User: Here are a target, a DUF2344 domain-containing protein from Euzebya, and a 63-residue minibinder.

Target: MRARVRFSKAGKLRYISAIDLGRVWERALRKADLPIAYSEGFSPHPKVSFGDALPLGFGSTAEFAELTFAGPIDLADMTTRINAAFPDGIDVLDAAEVEDGAPRLGKRLQASMWVLEYTTAAGVAEAVAAMPAEGPLEVERERKGRMVTADLRPPLVGIVADGATVRAIVRHPGFIPDDAGSGPAVRADDVHSVLGIEHRPTLITRAAQGLVSDDQSGIDDALRGTTTPLVPADGSPSGTATGPSVPSPAPEEPA

Starting binder: LSPKLDAILPRIVEENEKGGKAARKAVKAGLEEFRAVARAEGVSQEEIDKIEKMVKRALAEMQ

Modelled complex:
Amino acid sequence: MRARVRFSKAGKLRYISAIDLGRVWERALRKADLPIAYSEGFSPHPKVSFGDALPLGFGSTAEFAELTFAGPIDLADMTTRINAAFPDGIDVLDAAEVEDGAPRLGKRLQASMWVLEYTTAAGVAEAVAAMPAEGPLEVERERKGRMVTADLRPPLVGIVADGATVRAIVRHPGFIPDDAGSGPAVRADDVHSVLGIEHRPTLITRAAQGLVSDDQSGIDDALRGTTTPLVPADGSPSGTATGPSVPSPAPEEPA
Amino acid sequence: LSPKLDAILPRIVEENEKGGKAARKAVKAGLEEFRAVARAEGVSQEEIDKIEKMVKRALAEMQ
Repeated sequence: MRARVRFSKAGKLRYISAIDLGRVWERALRKADLPIAYSEGFSPHPKVSFGDALPLGFGSTAEFAELTFAGPIDLADMTTRINAAFPDGIDVLDAAEVEDGAPRLGKRLQASMWVLEYTTAAGVAEAVAAMPAEGPLEVERERKGRMVTADLRPPLVGIVADGATVRAIVRHPGFIPDDAGSGPAVRADDVHSVLGIEHRPTLITRAAQGLVSDDQSGIDDALRGTTTPLVPADGSPSGTATGPSVPSPAPEEPA
Repeated sequence: LSPKLDAILPRIVEENEKGGKAARKAVKAGLEEFRAVARAEGVSQEEIDKIEKMVKRALAEMQ
């Protein structure tokens, strides 16, 4: 039986390596006595494959993995048992069986919603409103002794401010329509860099991952298709939002 | 993690991504700052060592 799970990474485990995350899962599966299938060979590993990697130091409630069990399993029981076995900071939040012929997990992981939390709301709404309506959103960062330039414009679906929080939907590489895709991949902290806010966010969280909704106002969850809206729903703290509306194209007038 | 410690670790990660001799020196200084602040906040030496080892393994994998 194949299943997909959505899981969280929080607290100090935001600084766990990808290799060590795999070891945490292996230990938890063994401790929970779950009937995971194993790879062939002299050093068998549990059949667990992870989705898009989370950058070091970021939190998430929308990490994904696919598990292959040796036989049928009750996913609610699996979730209870593995969560009891995980260290603090990792929890399975949802699980679903994979149907025959389902697209690969990577095909369902096309975009992420990033939530940047700042210490204060001061300047946050203004920074979002001040973003250029068109043209590149370039940021520079030093990597391995070289300056690299990334452009947030092609992958950016929408960005809003809500008090001391910025929410952005950013497409993953390979899922950007009409883009040649030749530049460095955009990272969630590039959203902060484009805004020009002088102090760093206290936390960057992947709050949703999946497909951009048909109206581009949210992310449809990779497991259930449940939509997480870019603009917070009724009952959330309200704030100034810059909608995902495309700026009106300026007609090019002959100079 | 406390707000002070949460401010230190992201800077260490950022410096590590730059690479080179100056970046390695900055990472080393940042880890020393992490240890000093954590001790001042009463974090046990055992917990400091565990977090530092986890971070160092993650930084090494970024290379």

Where do they meet?

Expert: The binder's first and third helices lie against the target's stretch from Lys12 to Asp20 and its Leu56, with further contacts around Lys144, Arg187 and Arg200. Every structure and binding effect described here is computed, not measured. Each step edits the binder and is compared with the parent sequence, the best design so far.

User: What does Ile51→Phe do? Ile51, in helix 3, rests against the target's Lys12.

Expert: It is predicted to improve binding and is carried forward. Phe51 keeps Lys12 and also reaches the target's Tyr15, although binder Met54 loses Lys12. The larger ring probably covers more nonpolar surface.

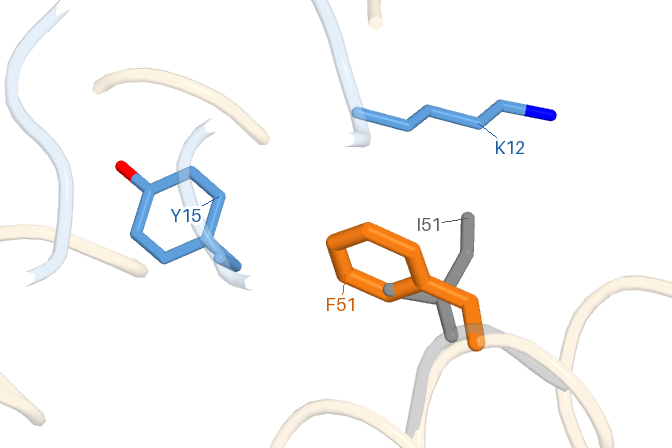
Ile51→Phe beside Lys12 and Tyr15, with the old side chain gray, the new one orange and target residues blue. These views use one predicted model apiece and draw its polar contacts as dashes; the text goes by what most predictions agree on, which may be fewer bonds.

User: And Glu17→Lys + Glu47→Asn? Glu17, in helix 1, forms a salt bridge with target Arg187 and a backbone hydrogen bond with Lys144, near Asp189. Glu47, in helix 3, pairs with Lys12.

Expert: This is a large predicted loss, and the binder cannot be placed reliably. Removing both salt bridges and putting a positive charge by Arg187 may explain it, but the edits cannot be judged separately.

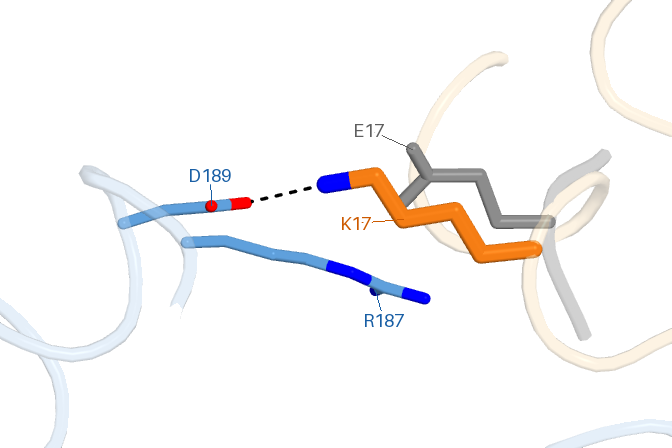
Glu17→Lys with target Arg187 and Asp189.

User: What about Lys18→His + Glu47→Tyr? Lys18, in helix 1, touches target Glu142 and bonds backbone to backbone with Lys144 and Gly145. Glu47 has its Lys12 salt bridge.

Expert: The pair ranks far worse, again without a dependable binding arrangement. Both failing pairs remove Glu47, which suggests its charge matters, though each has another edit that could be responsible.

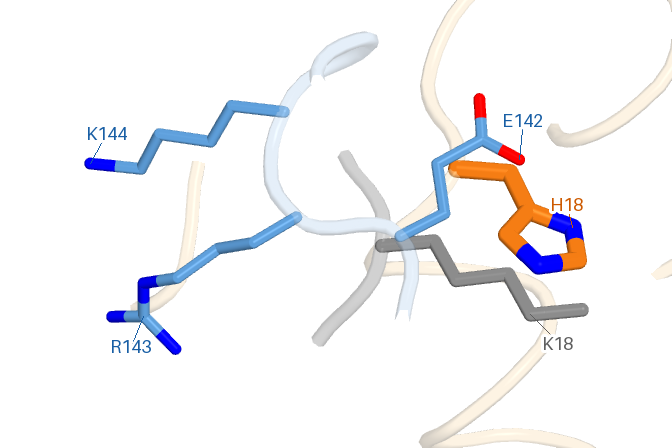
Lys18→His with target Glu142, Arg143 and Lys144.

User: Val13, in helix 1, sits against the target's Tyr15 and Leu56. How does Val13→Trp fare?

Expert: It comes out far behind in the prediction, with the binder's position uncertain. The space probably fits a compact nonpolar group and cannot take tryptophan's bulk.

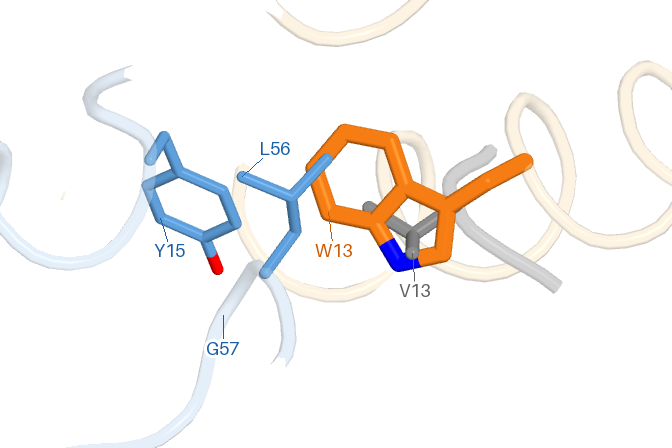
Val13→Trp with target Tyr15, Leu56 and Gly57.

User: Take Leu1→Met + Met62→Glu. The N-terminal Leu1 touches target Lys12 and Tyr15, and Met62, in helix 3, touches Leu56.

Expert: This is a predicted gain, and both edits enter the parent sequence. Met1 keeps only Lys12, while Glu62 still lies against Leu56. These contacts do not explain the gain or show which edit provides it.

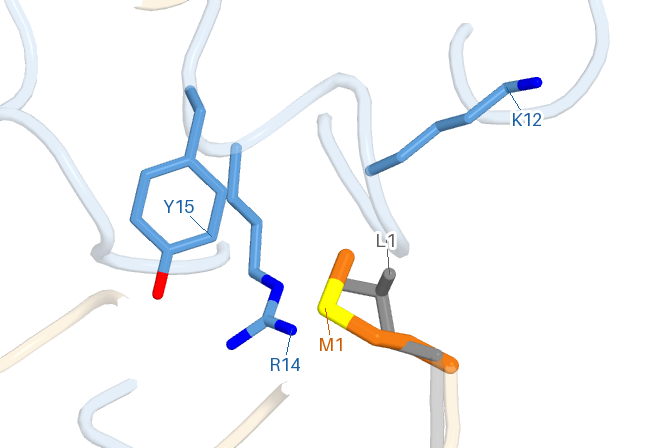
Leu1→Met with target Lys12, Arg14 and Tyr15.

User: What happens with Pro10→Asp + Leu59→Met? Pro10, in helix 1, grazes target Tyr15 and Arg200, and Leu59, in helix 3, grazes Leu56.

Expert: The pair is computed to be unfavorable. Asp10 hydrogen-bonds to Tyr15, and Met59 stays at the margin of Leu56. The new bond may not repay the cost of shielding a charge from water, though Met59 could also contribute.

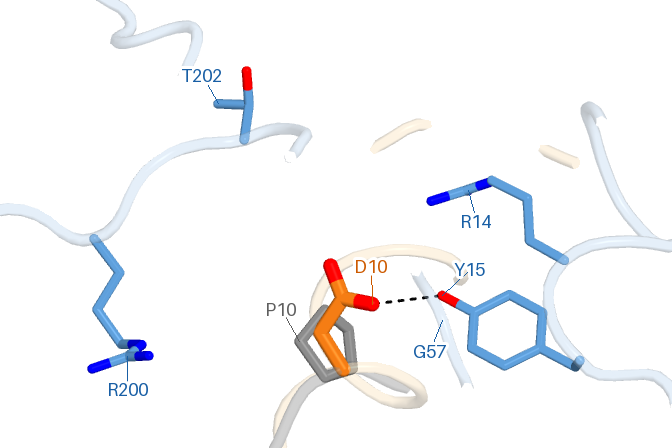
Pro10→Asp with target Arg14, Tyr15 and Arg200.

User: Asp6, in helix 1, makes a salt bridge with target Arg14. What does Asp6→Phe do?

Expert: It is predicted to impair binding. Phe6 only brushes Arg14, apparently a poor exchange for a charge pair.

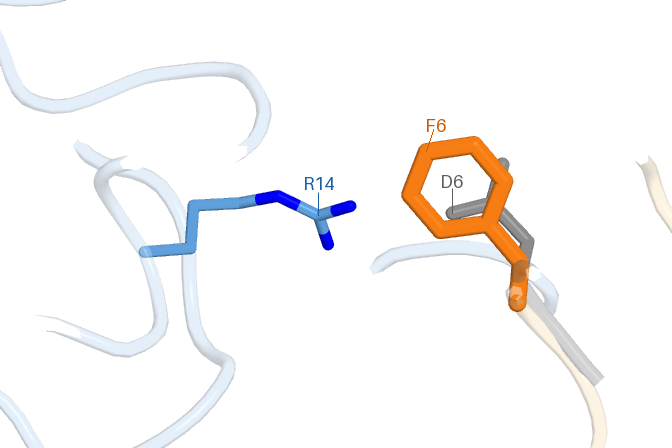
Asp6→Phe with target Arg14.

User: And Asp6→Phe + Ala40→Glu? Asp6 again pairs with Arg14, while Ala40, in helix 2, has no consistent contact with the target.

Expert: This ranks worse too. Phe6 now lies against target Gly11 and Tyr15, and Glu40 finds no lasting partner. The missing salt bridge is the likely cause in both steps.

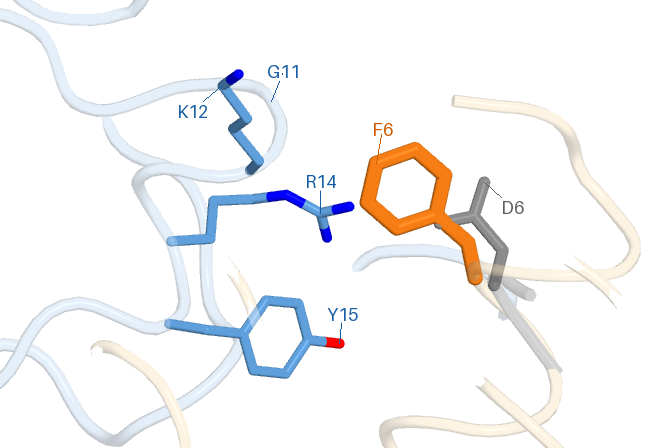
Asp6→Phe with target Gly11, Lys12, Arg14 and Tyr15.

User: How about Pro10→Tyr + Glu62→Trp? Pro10 skims the target's Tyr15 and Arg200, and Glu62 rests on Leu56.

Expert: The prediction is essentially unchanged, so the parent sequence stays. Tyr10 meets target Gly57 and Phe58, and Trp62 spreads from Ala53 to Leu56. Binder Met1 and Asp6 gain contact with Tyr15, but Met54 loses it, and Glu61 loses its Ser17 hydrogen bond and side-on contact with Ile19. The gains and losses may cancel.

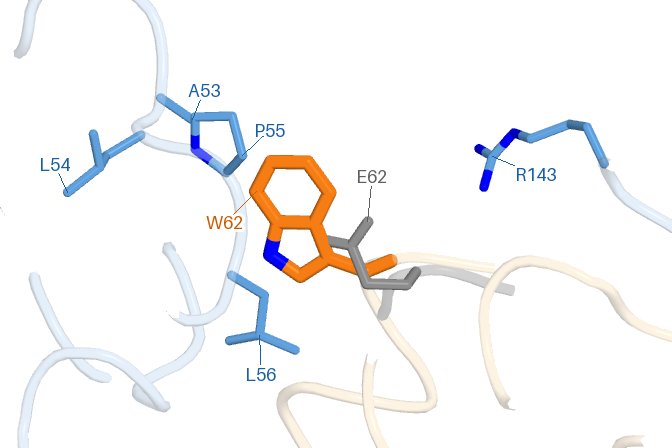
Glu62→Trp with target Ala53, Leu54, Pro55 and Leu56.

User: What of Gly19→Tyr + Ala58→Thr? The loop residue Gly19 lightly contacts target Lys144 and Gly145. Ala58, in helix 3, sits against Ser17 and Leu56.

Expert: The pair is computed to be strongly unfavorable, and no trustworthy placement emerges. Threonine may crowd a tight spot, or the loop may need glycine's flexibility.

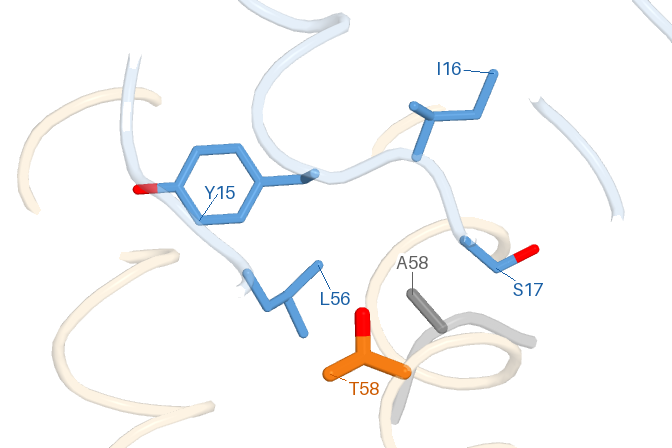
Ala58→Thr, laid onto the parent sequence's pose, with target Tyr15, Ile16, Ser17 and Leu56.

User: Consider Val13→Ser + Glu62→Lys. Val13 contacts target Tyr15 and Leu56, and Glu62 contacts Leu56.

Expert: It ranks far worse. Ser13 keeps only Leu56, Lys62 just skims Leu56 and Lys144, and binder Met54 loses Tyr15. Serine may be too small and polar where tryptophan seems too large, but a positive charge near Lys144 could also hurt.

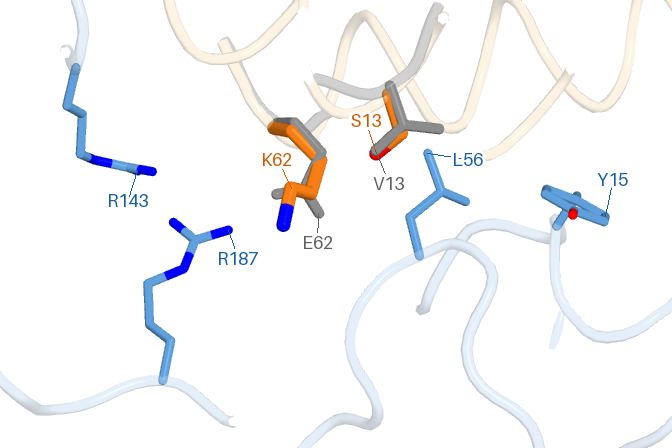
Val13→Ser + Glu62→Lys with target Tyr15, Leu56, Arg143 and Arg187.

User: In the parent sequence, helix 3's Met54 touches target Leu13, Tyr15 and Ile16. What does Met54→Phe do?

Expert: It brings a large predicted loss. Phe54 keeps Ile16 but trades Leu13 and Tyr15 for Asp20. Binder Ala58 gains Ile16, while Glu61 loses a hydrogen bond to the Ala18 backbone. The rigid ring probably cannot follow methionine's path.

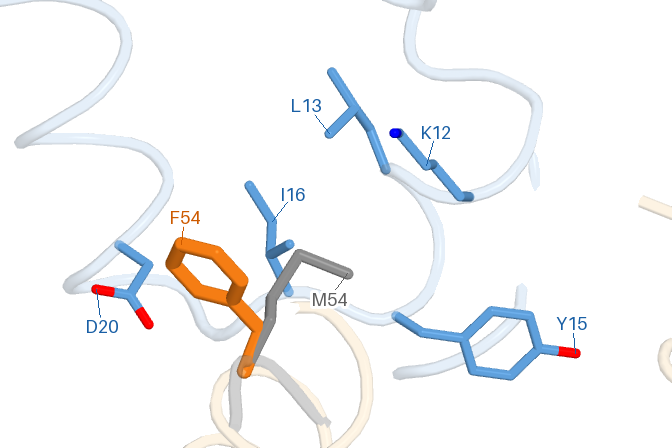
Met54→Phe with target Leu13, Tyr15, Ile16 and Asp20.

User: And Met54→Gln + Glu62→Gln, from the same Met54 contacts and with Glu62 against the target's Leu56?

Expert: This comes out ahead in the prediction and becomes the parent sequence. Gln54 stays against Tyr15 and Ile16 and hydrogen-bonds to the backbone of Lys12 and Tyr15. Gln62 only grazes Leu56. Binder Ala58 gains Ile16, while Glu61 loses its Ser17 bond and side-on contact with Ile19. A flexible side chain with an amide tip plausibly suits this loop's backbone, though Gln62 may share the credit.

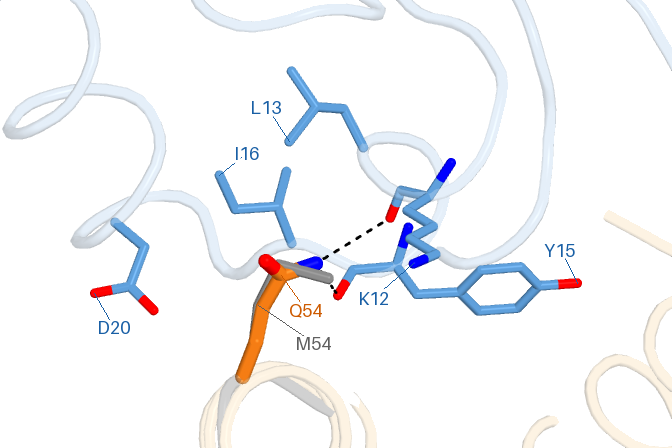
Met54→Gln with target Lys12, Tyr15 and Ile16.

User: What about Leu9→Ile + Lys18→Arg? Leu9, in helix 1, leans on target Tyr15. Lys18 touches Glu142 and has backbone bonds to Lys144 and Gly145.

Expert: The pair is predicted to impair binding severely. Both new residues keep those contacts, but binder Val13 loses Tyr15. Isoleucine's branching may disturb the fit there, yet the contacts hardly explain so large a loss.

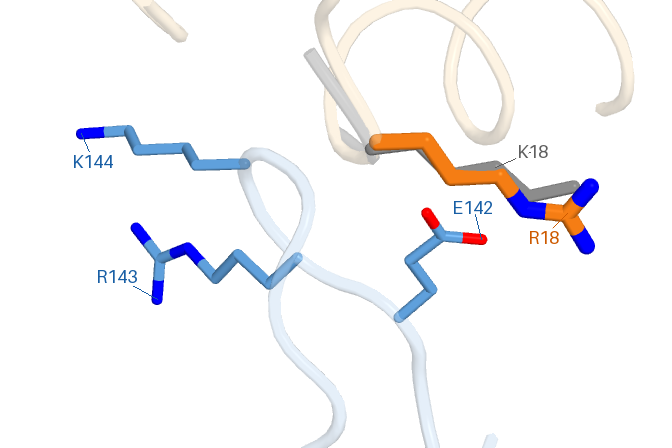
Lys18→Arg with target Glu142, Arg143 and Lys144.

User: How does Gln54→Val fare? Gln54 bonds to the target backbone at Lys12 and Tyr15 and lies against Tyr15 and Ile16.

Expert: It ranks far worse. Val54 keeps only Ile16. Binder Met1 gains Tyr15, while Arg57 fits less closely against Asp20. Valine cannot make the side-chain hydrogen bonds and is probably too short to reach Tyr15, as methionine and glutamine can.

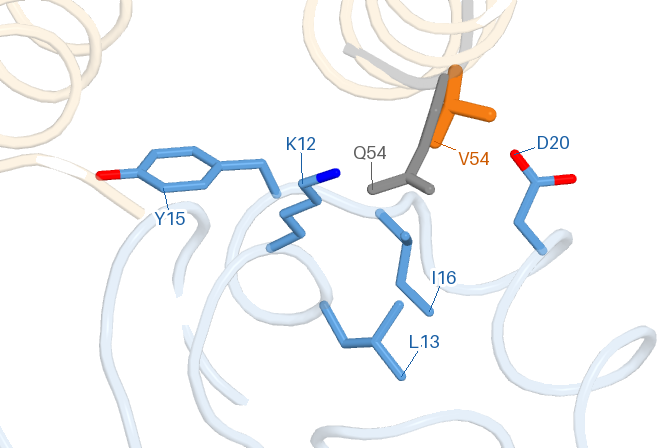
Gln54→Val with target Lys12, Tyr15 and Ile16.

User: Which design is best overall?

Expert: The one carrying Leu1→Met + Ile51→Phe + Met54→Gln + Met62→Gln. It ranks far better than the start, and its interface is predicted with confidence.

Final binder: MSPKLDAILPRIVEENEKGGKAARKAVKAGLEEFRAVARAEGVSQEEIDKFEKQVKRALAEQQ

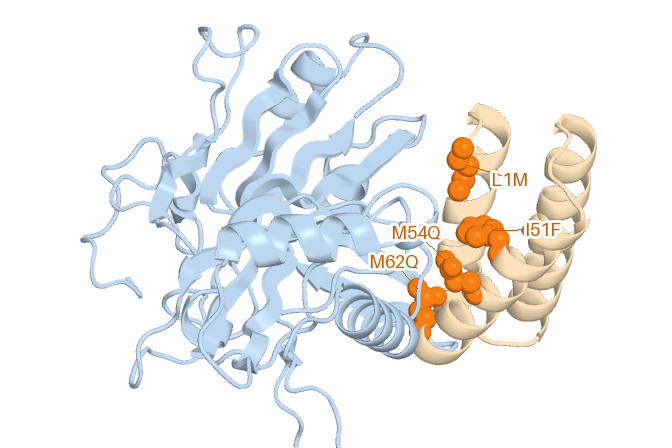
The final complex, with the target pale blue, the binder pale orange and side chains that differ from the start as orange spheres.

User: What does this target want from a binder?

Expert: The predictions favor a close fit around the target's Tyr15 and Leu56, supplied by binder Leu9, a compact nonpolar Val13, an aromatic Phe51 and a small Ala58. At binder position 54 they favor a long, unbranched side chain, with glutamine able to bond to the target backbone.

Around this core, they favor an acid at binder position 6, facing target Arg14. The best design also pairs binder Glu14 with Arg200, Glu17 with Arg187 and Arg57 with Asp20. Its Glu17 and Lys18 hold the Lys144 loop through backbone bonds, and its Glu61 bonds to the backbone of target Ala18 and Ile19.

The predictions disfavor bulk at binder position 13, phenylalanine at 6, and phenylalanine or valine at 54. Binder positions 9, 17, 18, 19, 47 and 58 call for caution, although the evidence there comes only from paired edits.